# Substitutions in a minibinder against an SMI1/KNR4 family protein

The target is an SMI1/KNR4 family protein from Actinomycetes.

Target sequence: MTTGVRVIDFVVRRRPDLQIHEVVPAIDGQFLLDLIDRFEVGADMRPAGGAYGGLIPEYYRYGPLDEHFLGKESLGLGPKTAVLGCECGEVGCWPLMTRITPTGNVVLWDGFEQIHRPSRDYTGFGPFLFDRAQYDRALDALLQTEGTT

Starting binder: MEEDLREVEEIVEEIRRYFGDPEGRLIIIRRVFDFFKRRIPLYDEEEAEELQEAFRREVREIFRER

All structures here are computed rather than measured, and every verdict on binding is a prediction from a modelled interface.

## Phe33Ile, Phe36Tyr, Lys37Pro and Phe63Tyr

Could you say whether these substitutions favour binding, relative to the starting design, our first template?

Result: No, they are predicted to be strongly unfavourable. In the binder's second helix, Ile33 loses the target's His116 and Tyr36 loses its Cys93, while Pro37 may distort the backbone. In the third helix, Tyr63 gains a hydrogen bond to the target's Gly89 backbone but leaves its Leu18 and Ile20. No single substitution can be blamed.

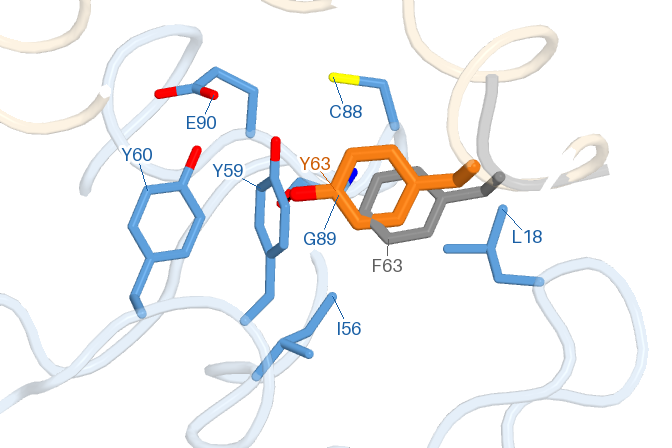
Phe63Tyr near the target's Leu18, Tyr59 and Gly89, with the old side chain gray, the new one orange and target residues blue. The close-ups each come from a single predicted structure, whose polar contacts are dashed; the description keeps to bonds found in a majority of the models.

## Leu26Phe, Lys37Thr, Glu45Gln and Gln52Trp

How does this combination look for binding?

Result: Unremarkable, with predicted binding about the same. Trp52 trades hydrogen bonds with the target's Cys93 and Arg117 for packing against its Pro47 and Ala51. Gln45 swaps a salt bridge to the target's Arg117 for a hydrogen bond to its Arg46 backbone. Thr37 hydrogen-bonds to the target's His116, and Phe26 still meets its Leu75. Gains and losses may cancel; the template stays.

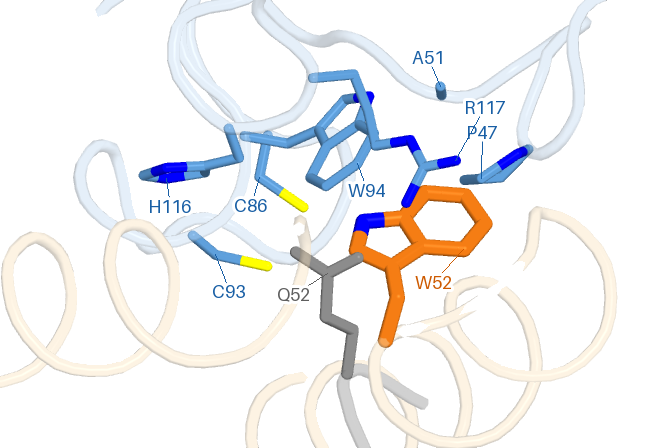
Gln52Trp among the target's Pro47, Ala51, Cys93 and Trp94.

## Phe33Tyr

How does Phe33Tyr alter the way the binder recognises the target?

Result: Predicted recognition is essentially unchanged, so Phe33 stays. The ring still lies against the target's Leu77, Ile115 and His116, gaining a hydrogen bond to the Leu77 backbone but losing Pro95. Either aromatic residue seems to suit this largely nonpolar patch.

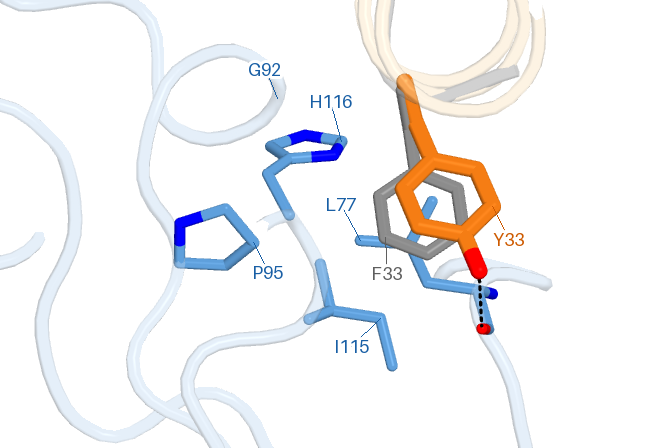
Phe33Tyr beside the target's Leu77, Pro95, Ile115 and His116.

## Leu26Ile, Glu45Lys, Arg60Glu and Phe63Glu

Is this set a favourable change?

Result: No, predicted binding is far worse, and the model cannot place the variant reliably. In the template, Glu45 and Arg60 pair with the target's Arg117 and Glu87, so reversing both charges could turn attraction into repulsion. Glu63 also puts a charge where a ring rested on the target's Leu18, Ile20 and Tyr59.

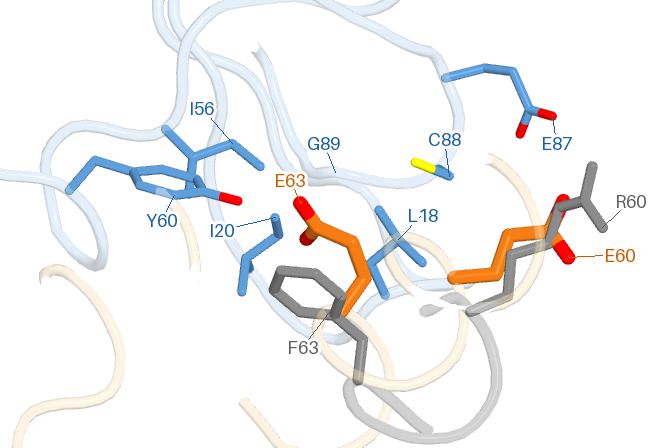
Phe63Glu and Arg60Glu laid onto the template's pose, near the target's Leu18, Ile20 and Glu87.

## Glu45Val

How does Glu45Val, in the third helix, look for binding?

Result: Promising: predicted binding improves, and this variant becomes the template. Val45 gives up the salt bridge to the target's Arg117 and rests against its Arg46. Elsewhere, binder Ile29 reaches the target's Leu77, and Lys37 engages its Ile115 and His116. These small adjustments may outweigh the lost charge pair.

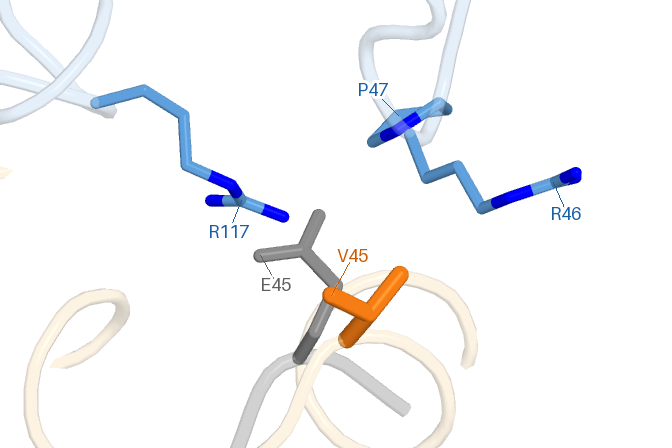
Glu45Val near the target's Arg46, Pro47 and Arg117.

## Val32Lys

What does Val32Lys, in the second helix, do to recognition?

Result: Predicted recognition worsens sharply, with no dependable docking arrangement. Val32 fits against the target's Glu90, Gly92 and Cys93. Despite the nearby acid, a long, charged lysine probably cannot fit this close-packed spot.

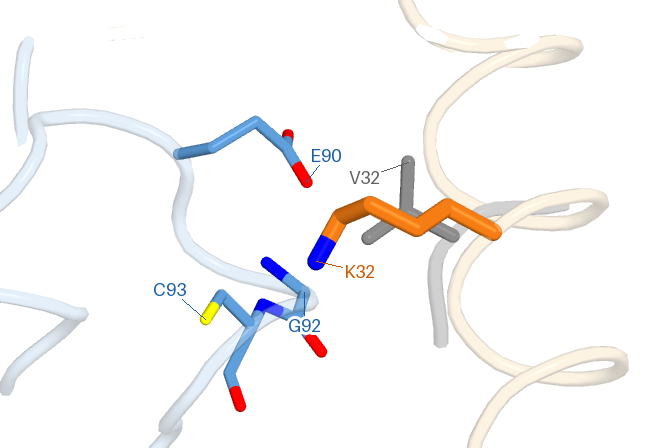
Val32Lys beside the target's Glu90, Gly92 and Cys93.

## Leu26Val, Ile29Ser, Val45Glu and Phe63Tyr

Would you call these substitutions favourable?

Result: Yes, predicted binding improves, and all four enter the template. Val26 touches the target's Tyr60 and Arg61 as well as Leu75. Ser29 exchanges nonpolar packing for a hydrogen bond to the target's Glu90, and Glu45 restores the bridge to its Arg117.

Tyr63 now keeps the target's Leu18 and Ile20 while hydrogen-bonding to its Gly89 and Gln19. Tyr63 also appeared in the first variant, which fared badly, so its companions appear to matter, and the credit here belongs to the group.

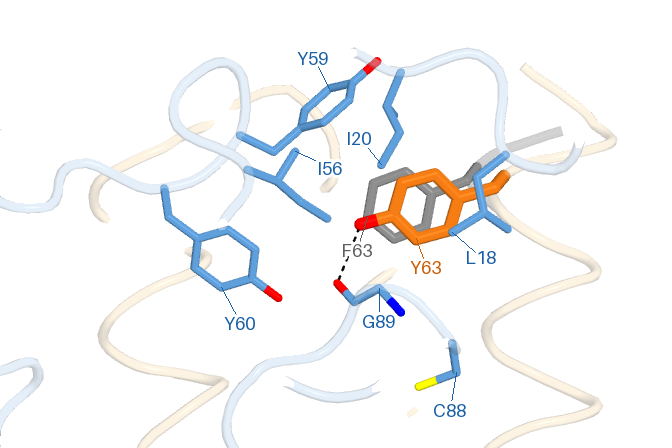
Phe63Tyr among the target's Leu18, Ile20, Tyr59 and Gly89.

## Glu49Asp

How does Glu49Asp look for binding?

Result: Unremarkable; predicted binding hardly moves, and Glu49 stays. Asp49 keeps contact with the target's Pro47 and forms a salt bridge to its Arg117, but binder Glu45 loses its own. One acid apparently just takes over from another.

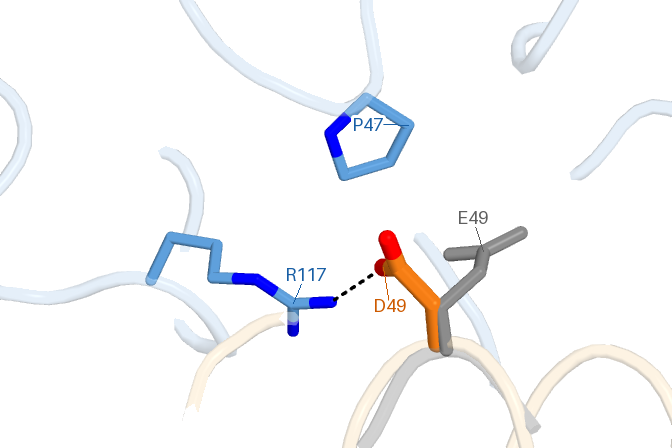
Glu49Asp near the target's Pro47 and Arg117.

## Ile15Val, Ser29Ala, Lys37Leu and Arg60Leu

How do these substitutions affect recognition?

Result: Predicted recognition worsens. Ala29 cannot hydrogen-bond to the target's Glu90, and Leu60 keeps its packing but forfeits the salt bridge to the target's Glu87. Val15 settles against that same Glu90, while Leu37 stays peripheral. Losing two polar links is a plausible cause, though neither is tested alone.

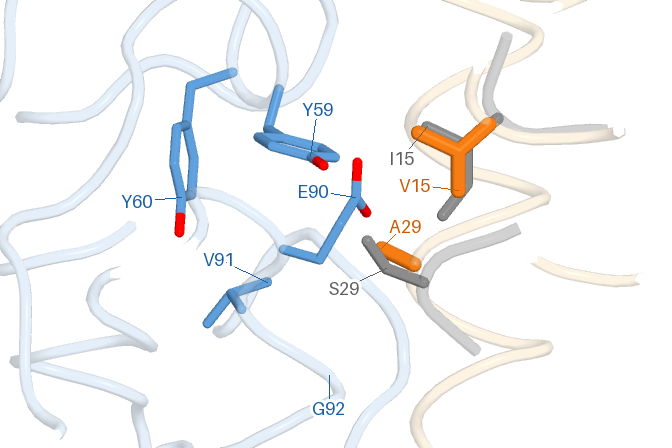
Ser29Ala and Ile15Val near the target's Tyr59, Tyr60 and Glu90.

## Arg64Glu

Is Arg64Glu, near the binder's C-terminus, a favourable change?

Result: It is predicted to be neutral, and the template stands. Arg64 only grazes the target's Asp17 and Gln19, and Glu64 makes no lasting contact. Charge seems to matter little at this edge.

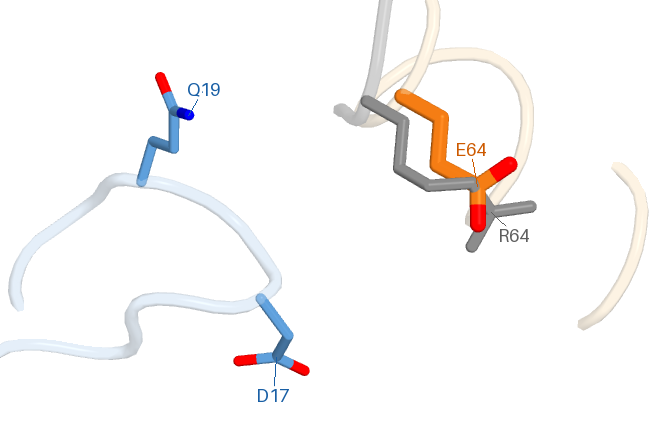
Arg64Glu near the target's Asp17 and Gln19.

## Ile40Ser

How does Ile40Ser, in the second helix, look for binding?

Result: Unremarkable, with predicted binding much as before, so Ile40 stays. Both side chains merely brush the target's His116 and Arg117, suggesting there is little nonpolar contact to lose.

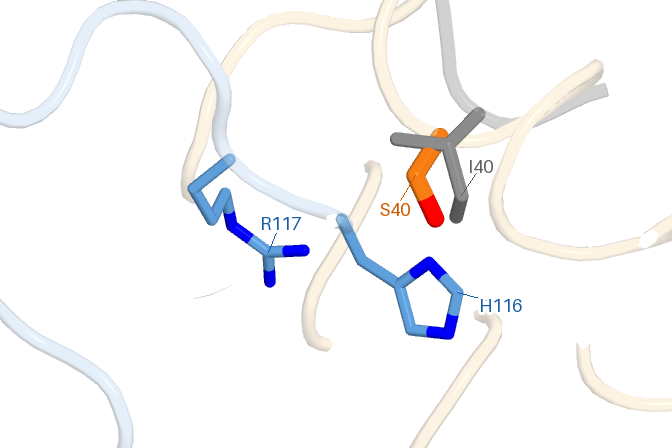
Ile40Ser near the target's His116 and Arg117.

## Glu45Ile, Phe55Ser, Arg60Met and Arg64Glu

How does this combination alter recognition?

Result: Predicted recognition worsens greatly, and no reliable complex emerges. Ser55 removes a ring that lay on the target's Glu90 and Cys93, and Met60 cannot form a salt bridge with its Glu87. These are the likelier causes, since Arg64Glu alone is neutral and a nonpolar residue at binder position 45 helped earlier.

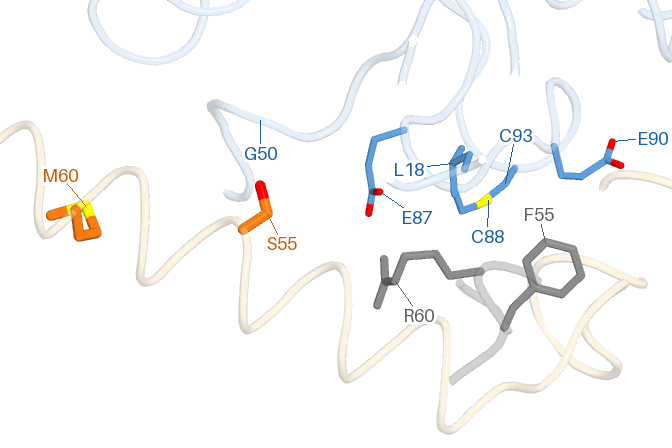
Arg60Met and Phe55Ser laid onto the template's pose, near the target's Glu87, Cys88, Glu90 and Cys93.

## Val26Arg, Lys37Asn, Ile40Met and Tyr63Arg

Could you say whether this set favours binding?

Result: No, it is predicted to be highly unfavourable. Arg26 loses the target's Tyr60 and Leu75 and only skims its like-charged Arg61. Arg63 hydrogen-bonds to the target's Tyr59 but loses Ile20 and the bonds to Gln19 and Gly89. New contacts from Asn37 and Met40, to the target's Ile115 and His116 respectively, apparently cannot compensate.

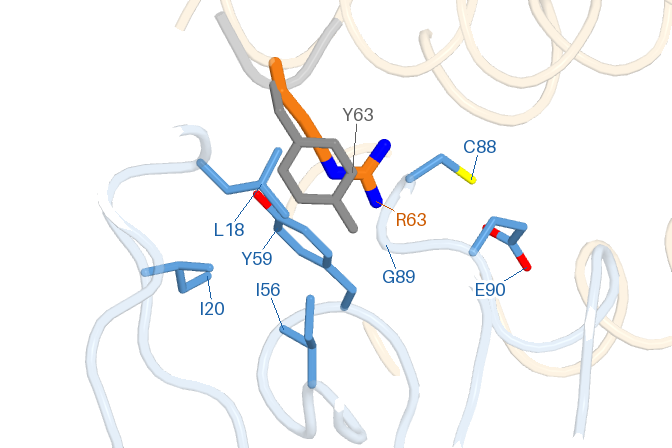
Tyr63Arg among the target's Leu18, Ile20, Tyr59 and Gly89.

## Arg25Leu, Lys37His, Glu45Asp and Phe55Asn

How do these substitutions look for binding?

Result: Poor; predicted binding deteriorates steeply. Leu25 still lies against the target's Tyr59 and Tyr60, but lacks arginine's hydrogen bonds to Tyr60 and Gly89 and its salt bridge to Glu90. Asn55 scarcely reaches the target's Glu90 and Cys93. Asp45 keeps its salt bridge and His37 meets the target's Ile115, so suspicion falls on binder positions 25 and 55.

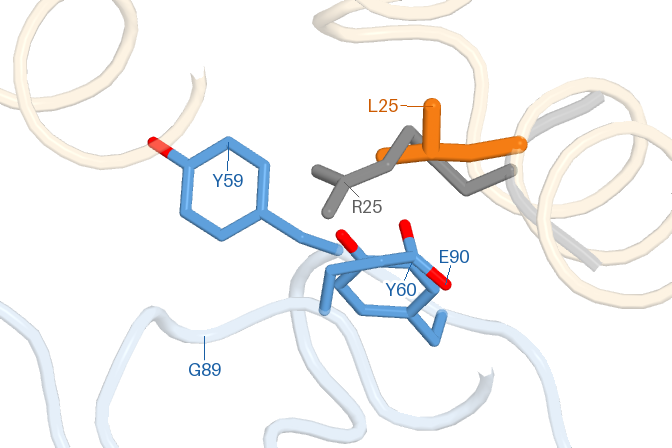
Arg25Leu beside the target's Tyr59, Tyr60, Gly89 and Glu90.

## Ile15Arg

What does Ile15Arg, in the first helix, do to recognition?

Result: Predicted recognition becomes far worse. Arg15 forms a salt bridge with the target's Glu90, which isoleucine hardly reached. However, binder Arg25 loses hydrogen bonds to the target's Tyr60 and Gly89, and Pro22 loses its contact with Tyr59. The second arginine may crowd the first, disturbing an established network.

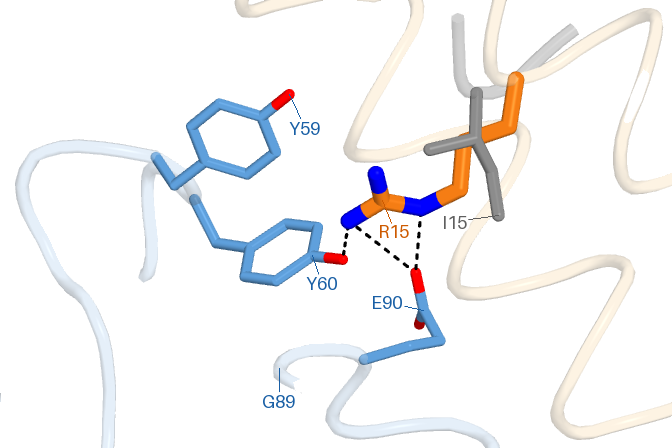
Ile15Arg near the target's Tyr59, Tyr60, Gly89 and Glu90.

## Phe19Met, Arg25Gln, Ile40Val and Arg56Pro

Are these substitutions favourable?

Result: No, predicted binding falls markedly. Met19, in a binder loop, slips off the target's Tyr59, while Gln25 keeps only that tyrosine from arginine's network. Val40 touches the target's Arg117. Pro56 retains the target's Cys86, Cys88 and Cys93 but may distort the third helix, where Gln52 loses its bond to the Cys93 backbone.

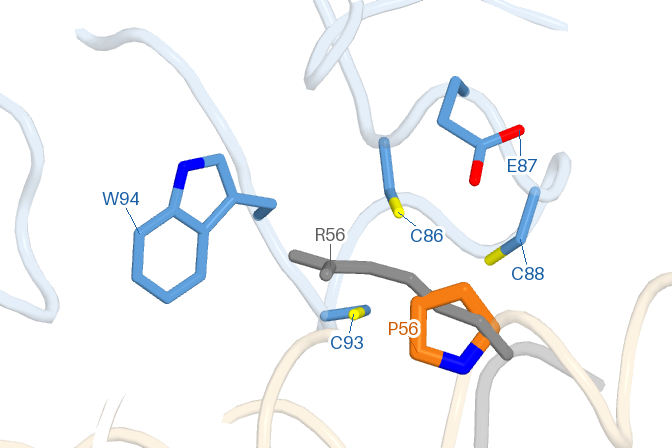
Arg56Pro beside the target's Cys86, Cys88 and Cys93.

## The resulting design

The best design overall is the template carrying Leu26Val, Ile29Ser and Phe63Tyr, with position 45 back at its original glutamate. It is predicted to bind better than the start, through a confidently modelled interface.

Final binder: MEEDLREVEEIVEEIRRYFGDPEGRVIISRRVFDFFKRRIPLYDEEEAEELQEAFRREVREIYRER

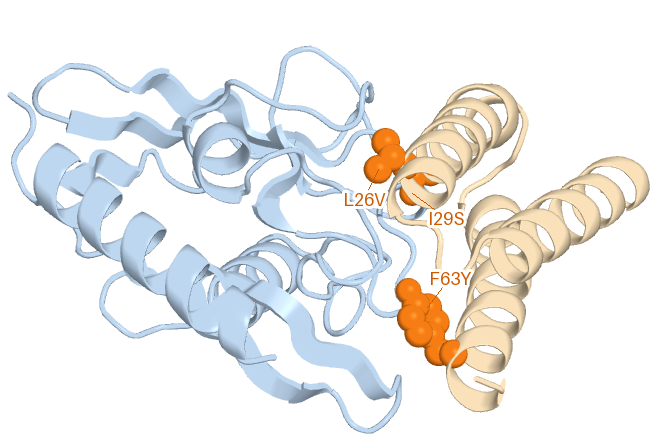
The whole final complex, with the target pale blue, the binder pale orange and side chains that differ from the start as orange spheres.

## What this target wants from a binder

The predictions favour a binder whose second and third helices cover the target's Cys86 to Pro95 loop region and its Tyr59 and Tyr60. Binder Arg25 and Ser29 supply polar partners for the target's Glu90, and Arg60 pairs with its Glu87. Compact nonpolar residues suit binder positions 26 and 32, and aromatic rings suit 33, 36, 55 and 63, with Tyr63 adding a hydrogen bond. Much of this evidence comes from grouped substitutions, so individual contributions remain uncertain.

Binder positions 40, 49 and 64 tolerate the changes tried singly, and 45 accepts valine or glutamate. The predictions argue against lysine at 32 and arginine at 15 and, less directly, against prolines within helices, charges at 26 or 63, and removing Arg25, Phe55 or Arg60. A new salt bridge is not expected to help if it displaces better contacts.